The target was a thiamine phosphate synthase/TenI domain-containing protein from Actinomycetota, or possibly one domain of it: MAPRLLVLTDRSQLPPGRSLVEQVSRCVDADARWVLLRERALPTPERTRLASELARLLHPVGGRLLVAAPDLGPGADGLHLRATDPPWTGRPLVVGRSVHDEAELRAAVAQGCDYVTLSPYAATASKPGYGPALGPAGLRRVLDAAPPDGTRVLALGGISPRNAAEAVAAGAHGVAVMGEVMRAGDPGSVIRDLLAALG

The starting design was an 86-residue minibinder: RHHYSDPRLRELLQSFEDFLQHAAKELQNAAKAVQEQAQKIEDAGDGASASDFRRLQYLQWDYQDLQQEAAQMFQSRKSELAEFLA

Predicted complex (target, then binder):
Amino acid sequence: MAPRLLVLTDRSQLPPGRSLVEQVSRCVDADARWVLLRERALPTPERTRLASELARLLHPVGGRLLVAAPDLGPGADGLHLRATDPPWTGRPLVVGRSVHDEAELRAAVAQGCDYVTLSPYAATASKPGYGPALGPAGLRRVLDAAPPDGTRVLALGGISPRNAAEAVAAGAHGVAVMGEVMRAGDPGSVIRDLLAALG
Amino acid sequence: RHHYSDPRLRELLQSFEDFLQHAAKELQNAAKAVQEQAQKIEDAGDGASASDFRRLQYLQWDYQDLQQEAAQMFQSRKSELAEFLA
């Protein structure tokens, strides 16, 4: 089980006056079904409460809430690991991992991850020294060098409706998106465009 | 208006303190990850791989991203307290 469109949270990019719950609610109304709650600076009690709120939006429509390691907390359907995190323990429903090159992808496949995020796909202003961006050629190169087998690969980094189809054509199963959705005044429109691009 | 014995003030102060402790711990962990990867690269010398340097790069970005998130929360919590006390 793995997402084709994964929405990553980032409260720091929200439009003024917009809560994360409202932003995600608008995404879910537009048919987003997979959300990864990050919010690492948020203390555990507050992040747990936020996870419960997001799960209440997602679960009634068959959506899934993933949470960033290390807490799998109540309401979470799975765990997302950073590239450097140890293999998971316990029995999460879904496990994903951030990867950045073929060596990391190969390791995630060997560990049996359900999905990975492979970044950075495109350059972003928020990460000017973080590169180089893979692009479609880089994505193809990584997938050729480290075949994903049963692990689904989501392109991440600078993803928008304008490049989602390109990423899939290059071999990604789907995409993960953060800033384009989090910063949007109308995130539902962005979600609908992303889903259309994915087909 | 609120008095210092107001339970809402105590809740706000406790929440601010909890955030500061949590953010400090998360920032220390992120900084340690950068330092450990940098040390690994230094120890490997000519043996350091492109993957090792790419890992350092995203750990540095991760630390900077966390710094930004924490800074925004700090200002938000400070403003909330200031408005309560006004």
């Amino acid at each position: 089980m793995a997402p084709r469109l994964l929405v990553l949270t980032d409260r720091s990019q929200l439009p003024p006056g917009r809560s994360l719950v409202e932003q995600v609610s608008r995404c879910v109304d537009a048919d987003a079904r997979w959300v990864l709650l990050r919010e690492r600076a948020l203390p555990t009690p507050e992040r747990t409460r936020l996870a419960s709120e997001l799960a209440r939006l997602l679960h009634p429509v068959g959506g899934r809430l993933l949470v960033a390691a290390p807490d799998l907390g109540p309401g979470a359907d799975g765990l997302h690991l950073r590239a450097t995190d140890p293999p998971w323990t316990g029995r999460p429903l879904v496990v994903g991992r951030s990867v950045h090159d073929e060596a990391e992808l190969r390791a995630a496949v060997a560990q049996g991850c359900d999905y990975v995020t492979l970044s950075p796909y495109a350059a972003t202003a928020s990460k000017p020294g973080y590169g180089p961006a893979l692009g479609p050629a880089g994505l193809r190169r990584v997938l050729d060098a480290a075949p994903p087998d049963g692990t689904r690969v989501l392109a991440l980094g600078g993803i928008s409706p304008r490049n989602a189809a390109e990423a899939v054509a290059a071999g990604a199963h789907g995409v993960a998106v953060m800033g384009e959705v989090m910063r949007a005044g109308d995130p539902g429109s962005v979600i609908r465009d992303l889903l259309a691009a994915l087909g | 208006r609120h008095h210092y014995s107001d339970p809402r003030l105590r809740e706000l102060l406790q929440s601010f303190e909890d955030f500061l402790q949590h953010a400090a711990k998360e920032l220390q962990n992120a900084a340690k990850a950068v330092q450990e990867q940098a040390q690994k690269i230094e120890d490997a010398g000519d043996g350091a791989s492109a993957s090792d340097f790419r890992r350092l790069q995203y750990l540095q970005w991760d630390y900077q991203d966390l710094q930004q998130e924490a800074a925004q929360m700090f200002q938000s919590r400070k403003s909330e307290l200031a408005e309560f006390l006004a």

The site consisted mostly of target loops. One loop joined the charged Arg38, Glu39 and Arg40 to a nonpolar stretch of Ala41, Leu42 and Pro43. Target Asp10, Arg11, Ser12 and Glu46 lay toward one end of the site, while Arg82 to Thr84, His100, Asp101, Glu104 and the loop from Ser126 to Gly131 extended toward the other. The binder met this surface mainly with its second helix, and His22 of its first helix lay against the nonpolar stretch. All structures and binding effects described here were predicted by computation, not measured. Each variant was made from, and compared with, the best design up to that point, called the template.

The first variant carried p.Tyr58Ala, p.Glu69Arg, p.Gln72Phe and p.Arg77His, all in helix 2. Tyr58 had rested against target Ala83, His100 and Tyr130 and hydrogen-bonded to Glu104. Glu69 had bonded to the target backbone at Arg40 and Ala41, Gln72 had done so at Ser12, and Arg77 had paired with target Glu46. This variant was a poorer predicted binder. Ala58 only grazed target Thr84, Arg69 turned to target Asp10 and Ser12, Phe72 lay on target Arg11 and Ser12, and His77 had no lasting partner. Losing the aromatic ring and the backbone bonds may have outweighed the new contacts, although no replacement was tested alone.

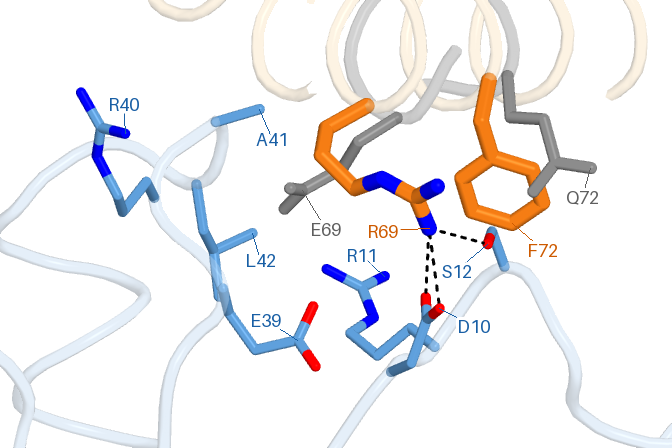
Binder p.Glu69Arg and p.Gln72Phe near target Asp10, Ser12 and Arg40, with old side chains gray, new ones orange and target residues blue. Here and below, any dashes link polar atoms that lie close in one sampled model; the text counts only contacts that most of the models share.

The replacement p.Asp62Pro changed a helix 2 residue that had formed a salt bridge with target Arg40. The result was a far poorer predicted binder, which could not be placed reliably on the target. Proline lacks the amide hydrogen that a helix needs, so distortion of the main binding helix was a likely cause.

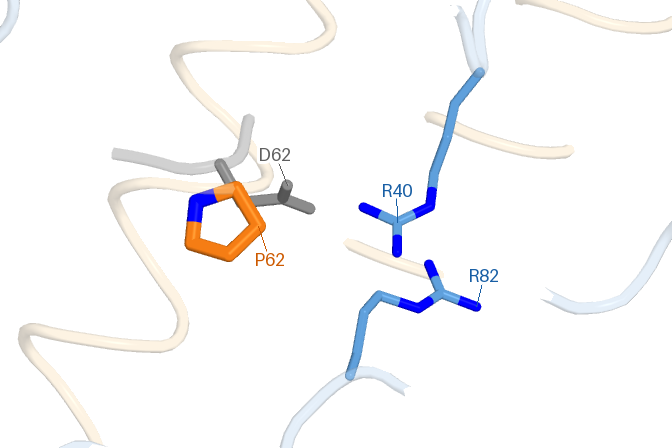
Binder p.Asp62Pro with target Arg40 and Arg82.

Another variant combined p.Ser15Gln and p.Ala30Tyr in helix 1 with p.Gln57Lys and p.Leu66Pro in helix 2. Ser15 and Ala30 had just reached target Glu46 and Arg40, respectively. Gln57 had contacted target Tyr130 and the Gly131 backbone, and Leu66 had leaned on target Arg40. Together the changes made a much poorer predicted binder, with no dependable bound structure. A proline within helix 2 was again suspect, but the other replacements could have contributed.

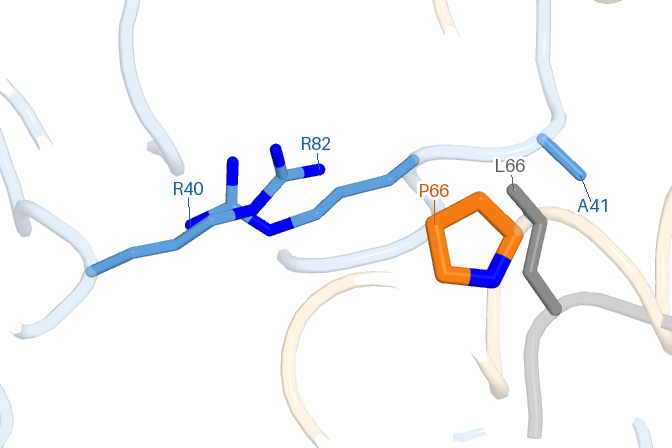
Binder p.Leu66Pro with target Arg40, Ala41 and Arg82.

Helix 2 next received p.Gln57Tyr, p.Leu59Phe, p.Asp65Tyr and p.Glu69Asp. Gln57 and Glu69 had both bonded to the target backbone, Leu59 had brushed target Thr84, and Asp65 had paired with target Arg38. The variant was a far poorer predicted binder, and it sat differently on the site. Tyr57 met target Pro120 and Pro132, Tyr65 met target Gln13 and Met178, and Phe59 made no stable contact. Asp69 paired with target Arg11 and lacked the backbone bonds. The shorter acid may have failed to reach them, or the added rings may have displaced the helix.

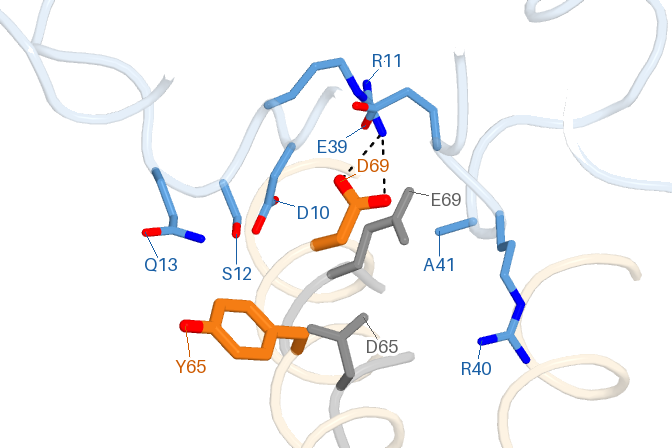
Binder p.Glu69Asp and p.Asp65Tyr with target Arg11, Gln13, Glu39 and Ala41.

In p.Met73Val, a helix 2 side chain that had covered target Ala41 and Leu42 was shortened. Predicted binding stayed about the same. Val73 retained only the Leu42 contact, suggesting that a smaller nonpolar group sufficed there. The starting design remained the template.

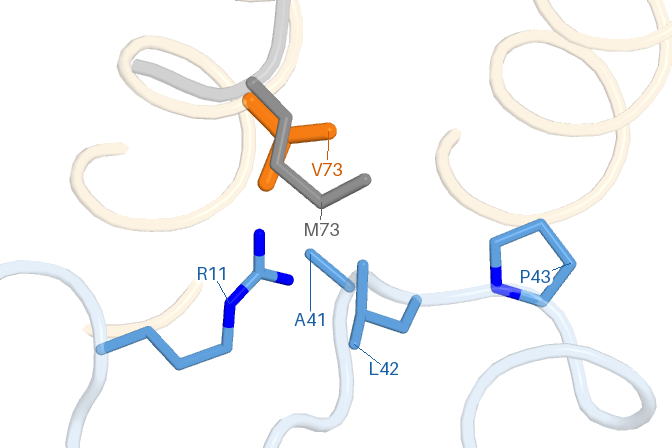
Binder p.Met73Val with target Ala41, Leu42 and Pro43.

The replacement p.Arg54Ile removed a helix 2 arginine that had lain against target Asp101 in a salt bridge. This variant was a better predicted binder and became the template. Ile54 made only glancing contact with target His100 and Asp101, so the contacts did not explain the gain. One possibility was that the salt bridge had not repaid the cost of desolvating and immobilizing a long, charged side chain.

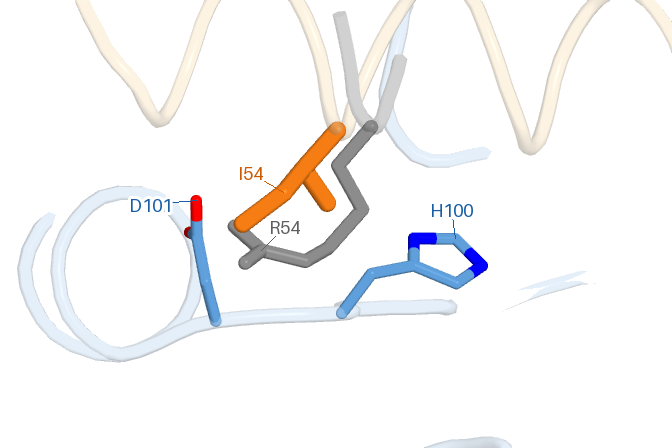
Binder p.Arg54Ile with target His100 and Asp101.

The new template was given p.Ile54Val, p.Tyr58Trp, p.Glu69Lys and p.Gln72Arg. Ile54 had skimmed target His100 and Asp101, and Tyr58 had fitted among target Ala83, His100 and Glu104. Glu69 had held the target backbone, and Gln72 had touched target Ser12. A far poorer predicted binder resulted, and its position on the target was uncertain. Lysine cannot accept hydrogen bonds as glutamate does, and tryptophan is bulkier than tyrosine and lacks its hydroxyl. Either difference might have mattered.

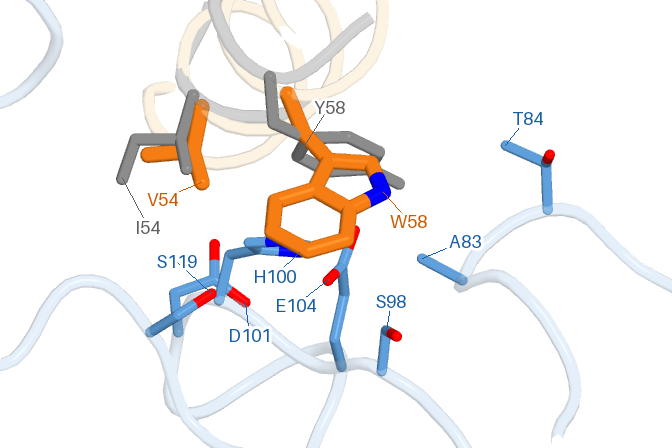
Binder p.Tyr58Trp and p.Ile54Val, laid onto the template's pose, with target Ala83, His100, Asp101 and Glu104.

With p.Gln68Arg, a positive charge entered a helix 2 position that had no consistent target partner. The variant was neither a better nor a poorer predicted binder and was not kept. Arg68 just reached target Ser126, probably too lightly to matter.

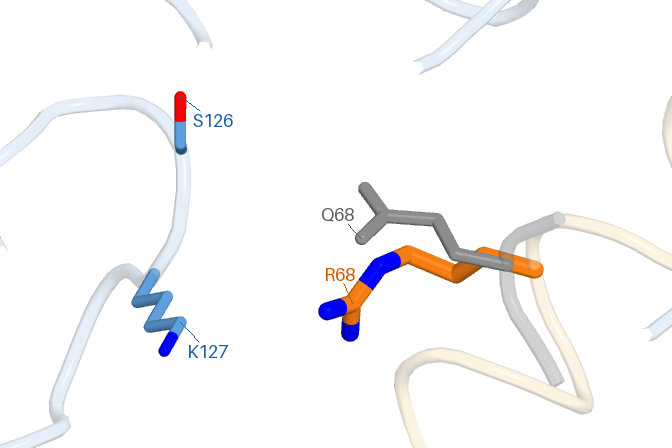
Binder p.Gln68Arg with target Ser126 and Lys127.

The replacements p.Ser51Arg, p.Arg55Ile, p.Leu66Gln and p.Glu69Val were spread along helix 2. Ser51 had hydrogen-bonded to target Asp101, and Arg55 had lain on target Thr84 while pairing with Glu104. Leu66 and Glu69 had both engaged target Arg40 and Ala41. The combination was a much poorer predicted binder, for which no trustworthy complex emerged. Disturbing polar contacts in separate parts of the site at once may have left too little to orient the helix.

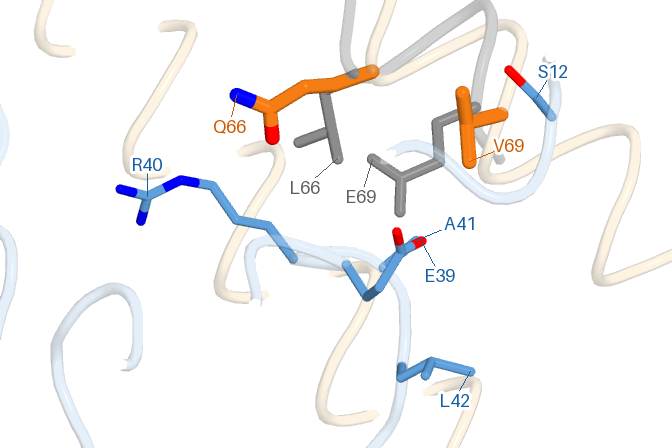
Binder p.Glu69Val and p.Leu66Gln with target Glu39, Arg40 and Ala41.

In helix 1, p.Asp18Glu lengthened an acid that had been in marginal contact with target Pro43. It gave an essentially equivalent predicted binder, and the template stood. Glu18 kept the same charge and the same faint contact, consistent with a peripheral position.

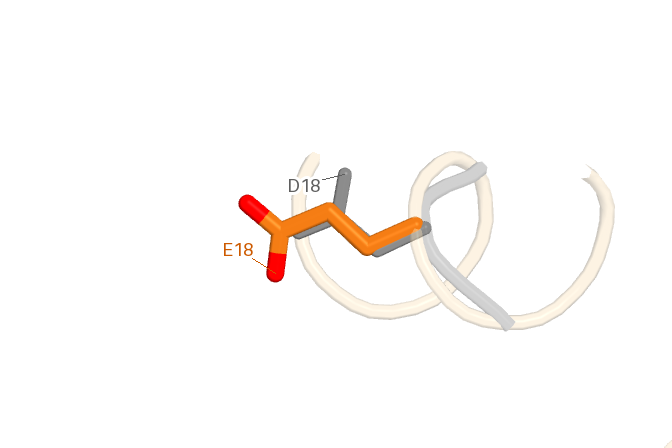
Binder p.Asp18Glu, with no target residue close enough to be drawn.

Farther along that helix, p.Ala30Gly removed a methyl group that had grazed target Arg40. Predicted binding was little changed, and the replacement was not carried forward. Gly30 made no lasting contact, which suggested that the methyl group had contributed little.

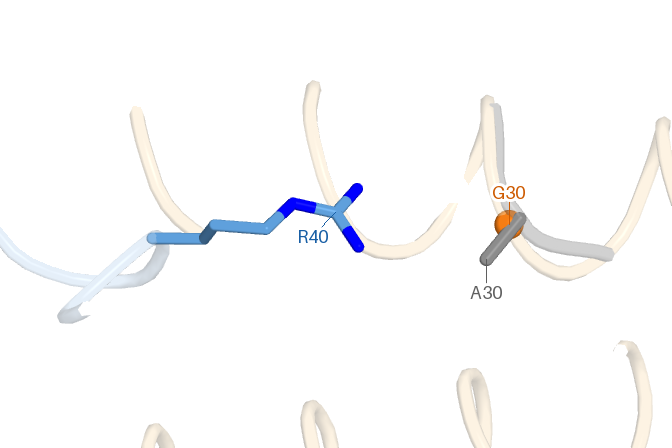
Binder p.Ala30Gly with target Arg40.

The replacement p.Met73Ile put a branched side chain where methionine had lain on target Ala41 and Leu42. As a predicted binder, the variant roughly matched the template, which was retained. Ile73 preserved both contacts. Taken with the valine result, this implied that the patch accepted nonpolar side chains of several shapes.

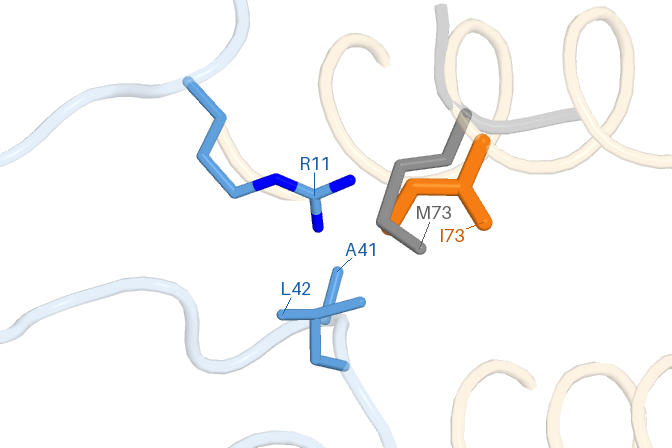
Binder p.Met73Ile with target Arg11, Ala41 and Leu42.

A further variant joined p.Phe19Leu in helix 1 to p.Ser51Gln, p.Tyr58Leu and p.Asp62Leu in helix 2. Phe19 had lightly touched target Ala41 and Pro43. Ser51 and Tyr58 had hydrogen-bonded to target Asp101 and Glu104, respectively, and Asp62 had paired with target Arg40. This was a far poorer predicted binder, with no reliable placement. Leucine could supply neither tyrosine's ring and hydroxyl nor aspartate's charge, a plausible but unisolated cause.

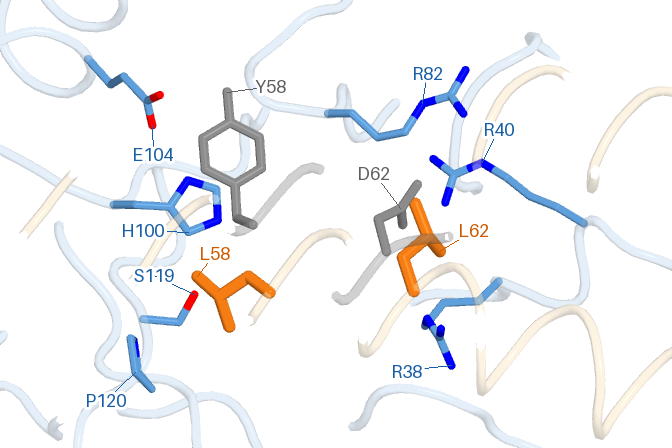
Binder p.Tyr58Leu and p.Asp62Leu with target Arg40, Arg82, His100 and Glu104.

Next, p.Ala30Asp in helix 1 accompanied p.Trp61Gly, p.Gln72His and p.Arg77His in helix 2. Ala30 had grazed target Arg40, Trp61 had rested on target Lys127 and Tyr130, Gln72 had touched target Ser12, and Arg77 had paired with target Glu46. The outcome was a better predicted binder, and all four replacements joined Ile54 in the template.

Asp30 formed salt bridges with target Arg40 and Arg82, and His72 kept the contact with target Ser12. Gly61 scarcely reached target Tyr130, and His77 had no stable partner. Elsewhere, binder Glu26 and Glu69 gained salt bridges to target Arg40 and Arg38, respectively, as binder Asp62 and Asp65 lost theirs, and binder Gln57 lost its backbone bond. The new pairing of helix 1 acids with target arginines may have outweighed these losses, but the gain could not be assigned to one replacement.

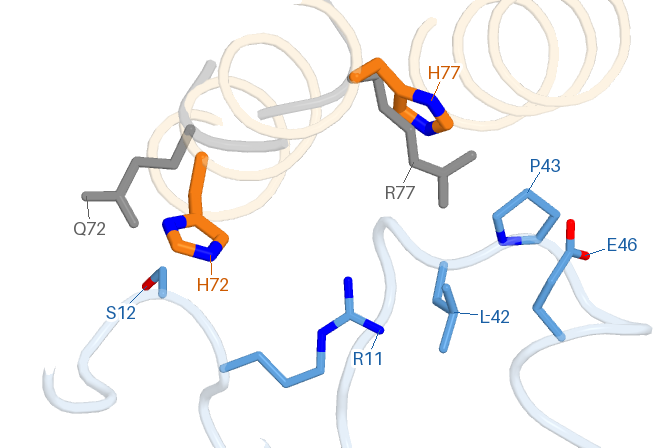
Binder p.Gln72His and p.Arg77His with target Ser12, Leu42 and Glu46.

This template then received p.Arg55Asp, p.Gln57Trp, p.Gly61Met and p.His72Tyr. Arg55 had engaged target Thr84 and Glu104, Gln57 and Gly61 had skimmed target Tyr130, and His72 had lain on target Ser12. The variant proved a poorer predicted binder. Trp57 settled on target Tyr130 and Tyr72 on target Arg11 and Ser12, while Met61 found no partner. Asp55 placed a negative charge beside target Glu104, and binder Tyr58 lost its hold on that residue and on target Ala83. Charge repulsion was thus a likely contributor.

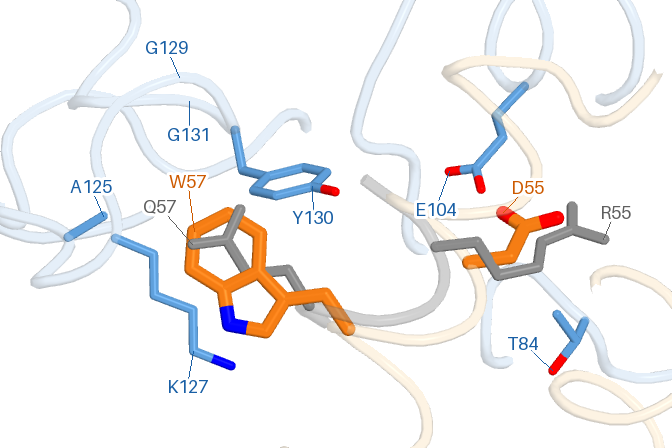
Binder p.Arg55Asp and p.Gln57Trp with target Thr84, Glu104 and Tyr130.

The set p.Tyr58Lys, p.Glu69Gln, p.Ala70Ser and p.His72Tyr also lay in helix 2. Tyr58 had contacted target Ala83, His100 and Glu104, and Glu69 had bound target Arg38 and the backbone of Arg40 and Ala41. Ala70 had brushed target Ala41, and His72 had touched target Ser12. These changes yielded a poorer predicted binder. Lys58 retained only target His100, and Gln69 only the bond to the target Arg40 backbone. Ser70 remained marginal, and Tyr72 again reached target Arg11 and Ser12. The thinner contacts at positions 58 and 69 probably cost more than was recovered when binder Asp65 paired again with target Arg38.

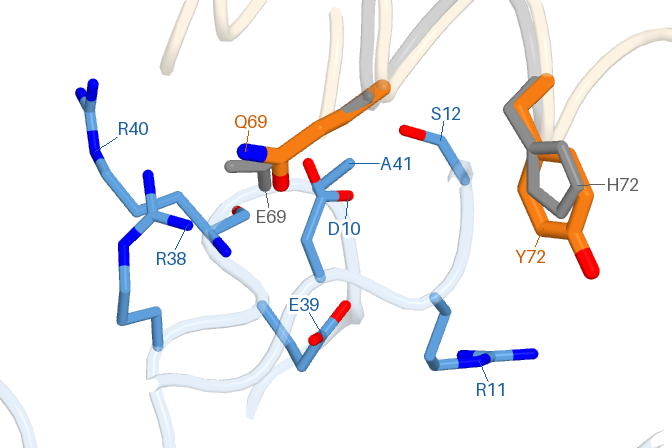
Binder p.Glu69Gln and p.His72Tyr with target Arg11, Ser12, Arg38 and Arg40.

Both helices changed with p.Asp30Ser, p.Arg55Gln, p.Glu69Arg and p.Ala70Leu. Asp30 had paired with target Arg40 and Arg82, Arg55 with target Glu104, and Glu69 with target Arg38, while Ala70 had just reached target Ala41. The variant was a far poorer predicted binder, and its bound arrangement was unresolved. Neutralizing or reversing these charges presumably undid the match to the site, although crowding by Leu70 could not be excluded.

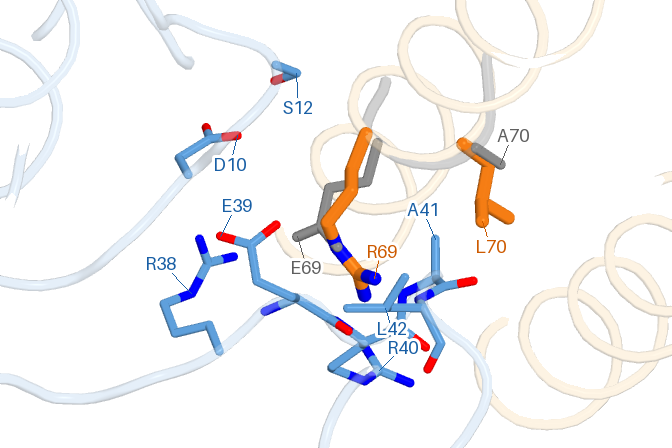
Binder p.Glu69Arg and p.Ala70Leu, laid onto the template's pose, with target Arg38, Glu39, Arg40 and Ala41.

The best design overall carried p.Ala30Asp, p.Arg54Ile, p.Trp61Gly, p.Gln72His and p.Arg77His. It was a better predicted binder than the starting design, with a confidently modelled interface and this sequence: RHHYSDPRLRELLQSFEDFLQHAAKELQNDAKAVQEQAQKIEDAGDGASASDFIRLQYLQGDYQDLQQEAAHMFQSHKSELAEFLA

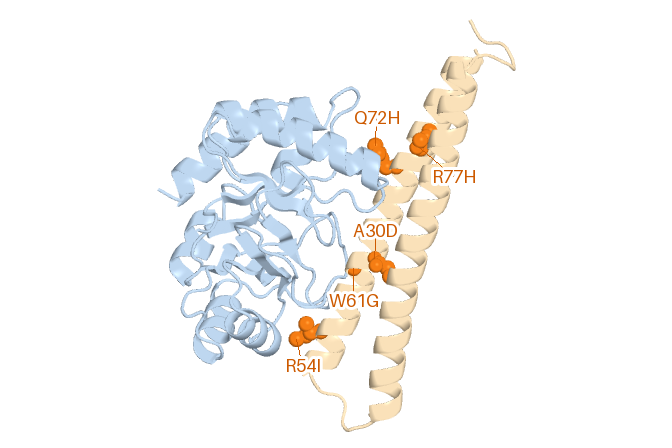
The whole final complex, with the target pale blue, the binder pale orange and side chains that differ from the start as orange spheres.

The predictions favored an unbroken helix 2 bearing tyrosine at position 58, against target Ala83, His100 and Glu104, and glutamate at 69, reaching target Arg38 and the backbone of Arg40 and Ala41. Every variant that replaced either was a poorer predicted binder, though always with other replacements present. The favored charge pattern set acids at binder positions 26 and 30 opposite target Arg40, with the latter also reaching Arg82, and arginine at 55 opposite target Glu104. Binder Leu66 and a nonpolar residue at 73, whether methionine, isoleucine or valine, covered the target's Arg40 to Leu42 stretch. Binder His22 and Ser51 supplied further hydrogen bonds, although neither was tested alone.

Isoleucine was preferred to arginine at binder position 54, the replacements tried at 18 and 68 made little difference, and the best design did without Trp61 and Arg77. The predictions disfavored proline within helix 2 and variants that put an acid beside target Glu104 or shortened, neutralized or reversed the acid at position 69.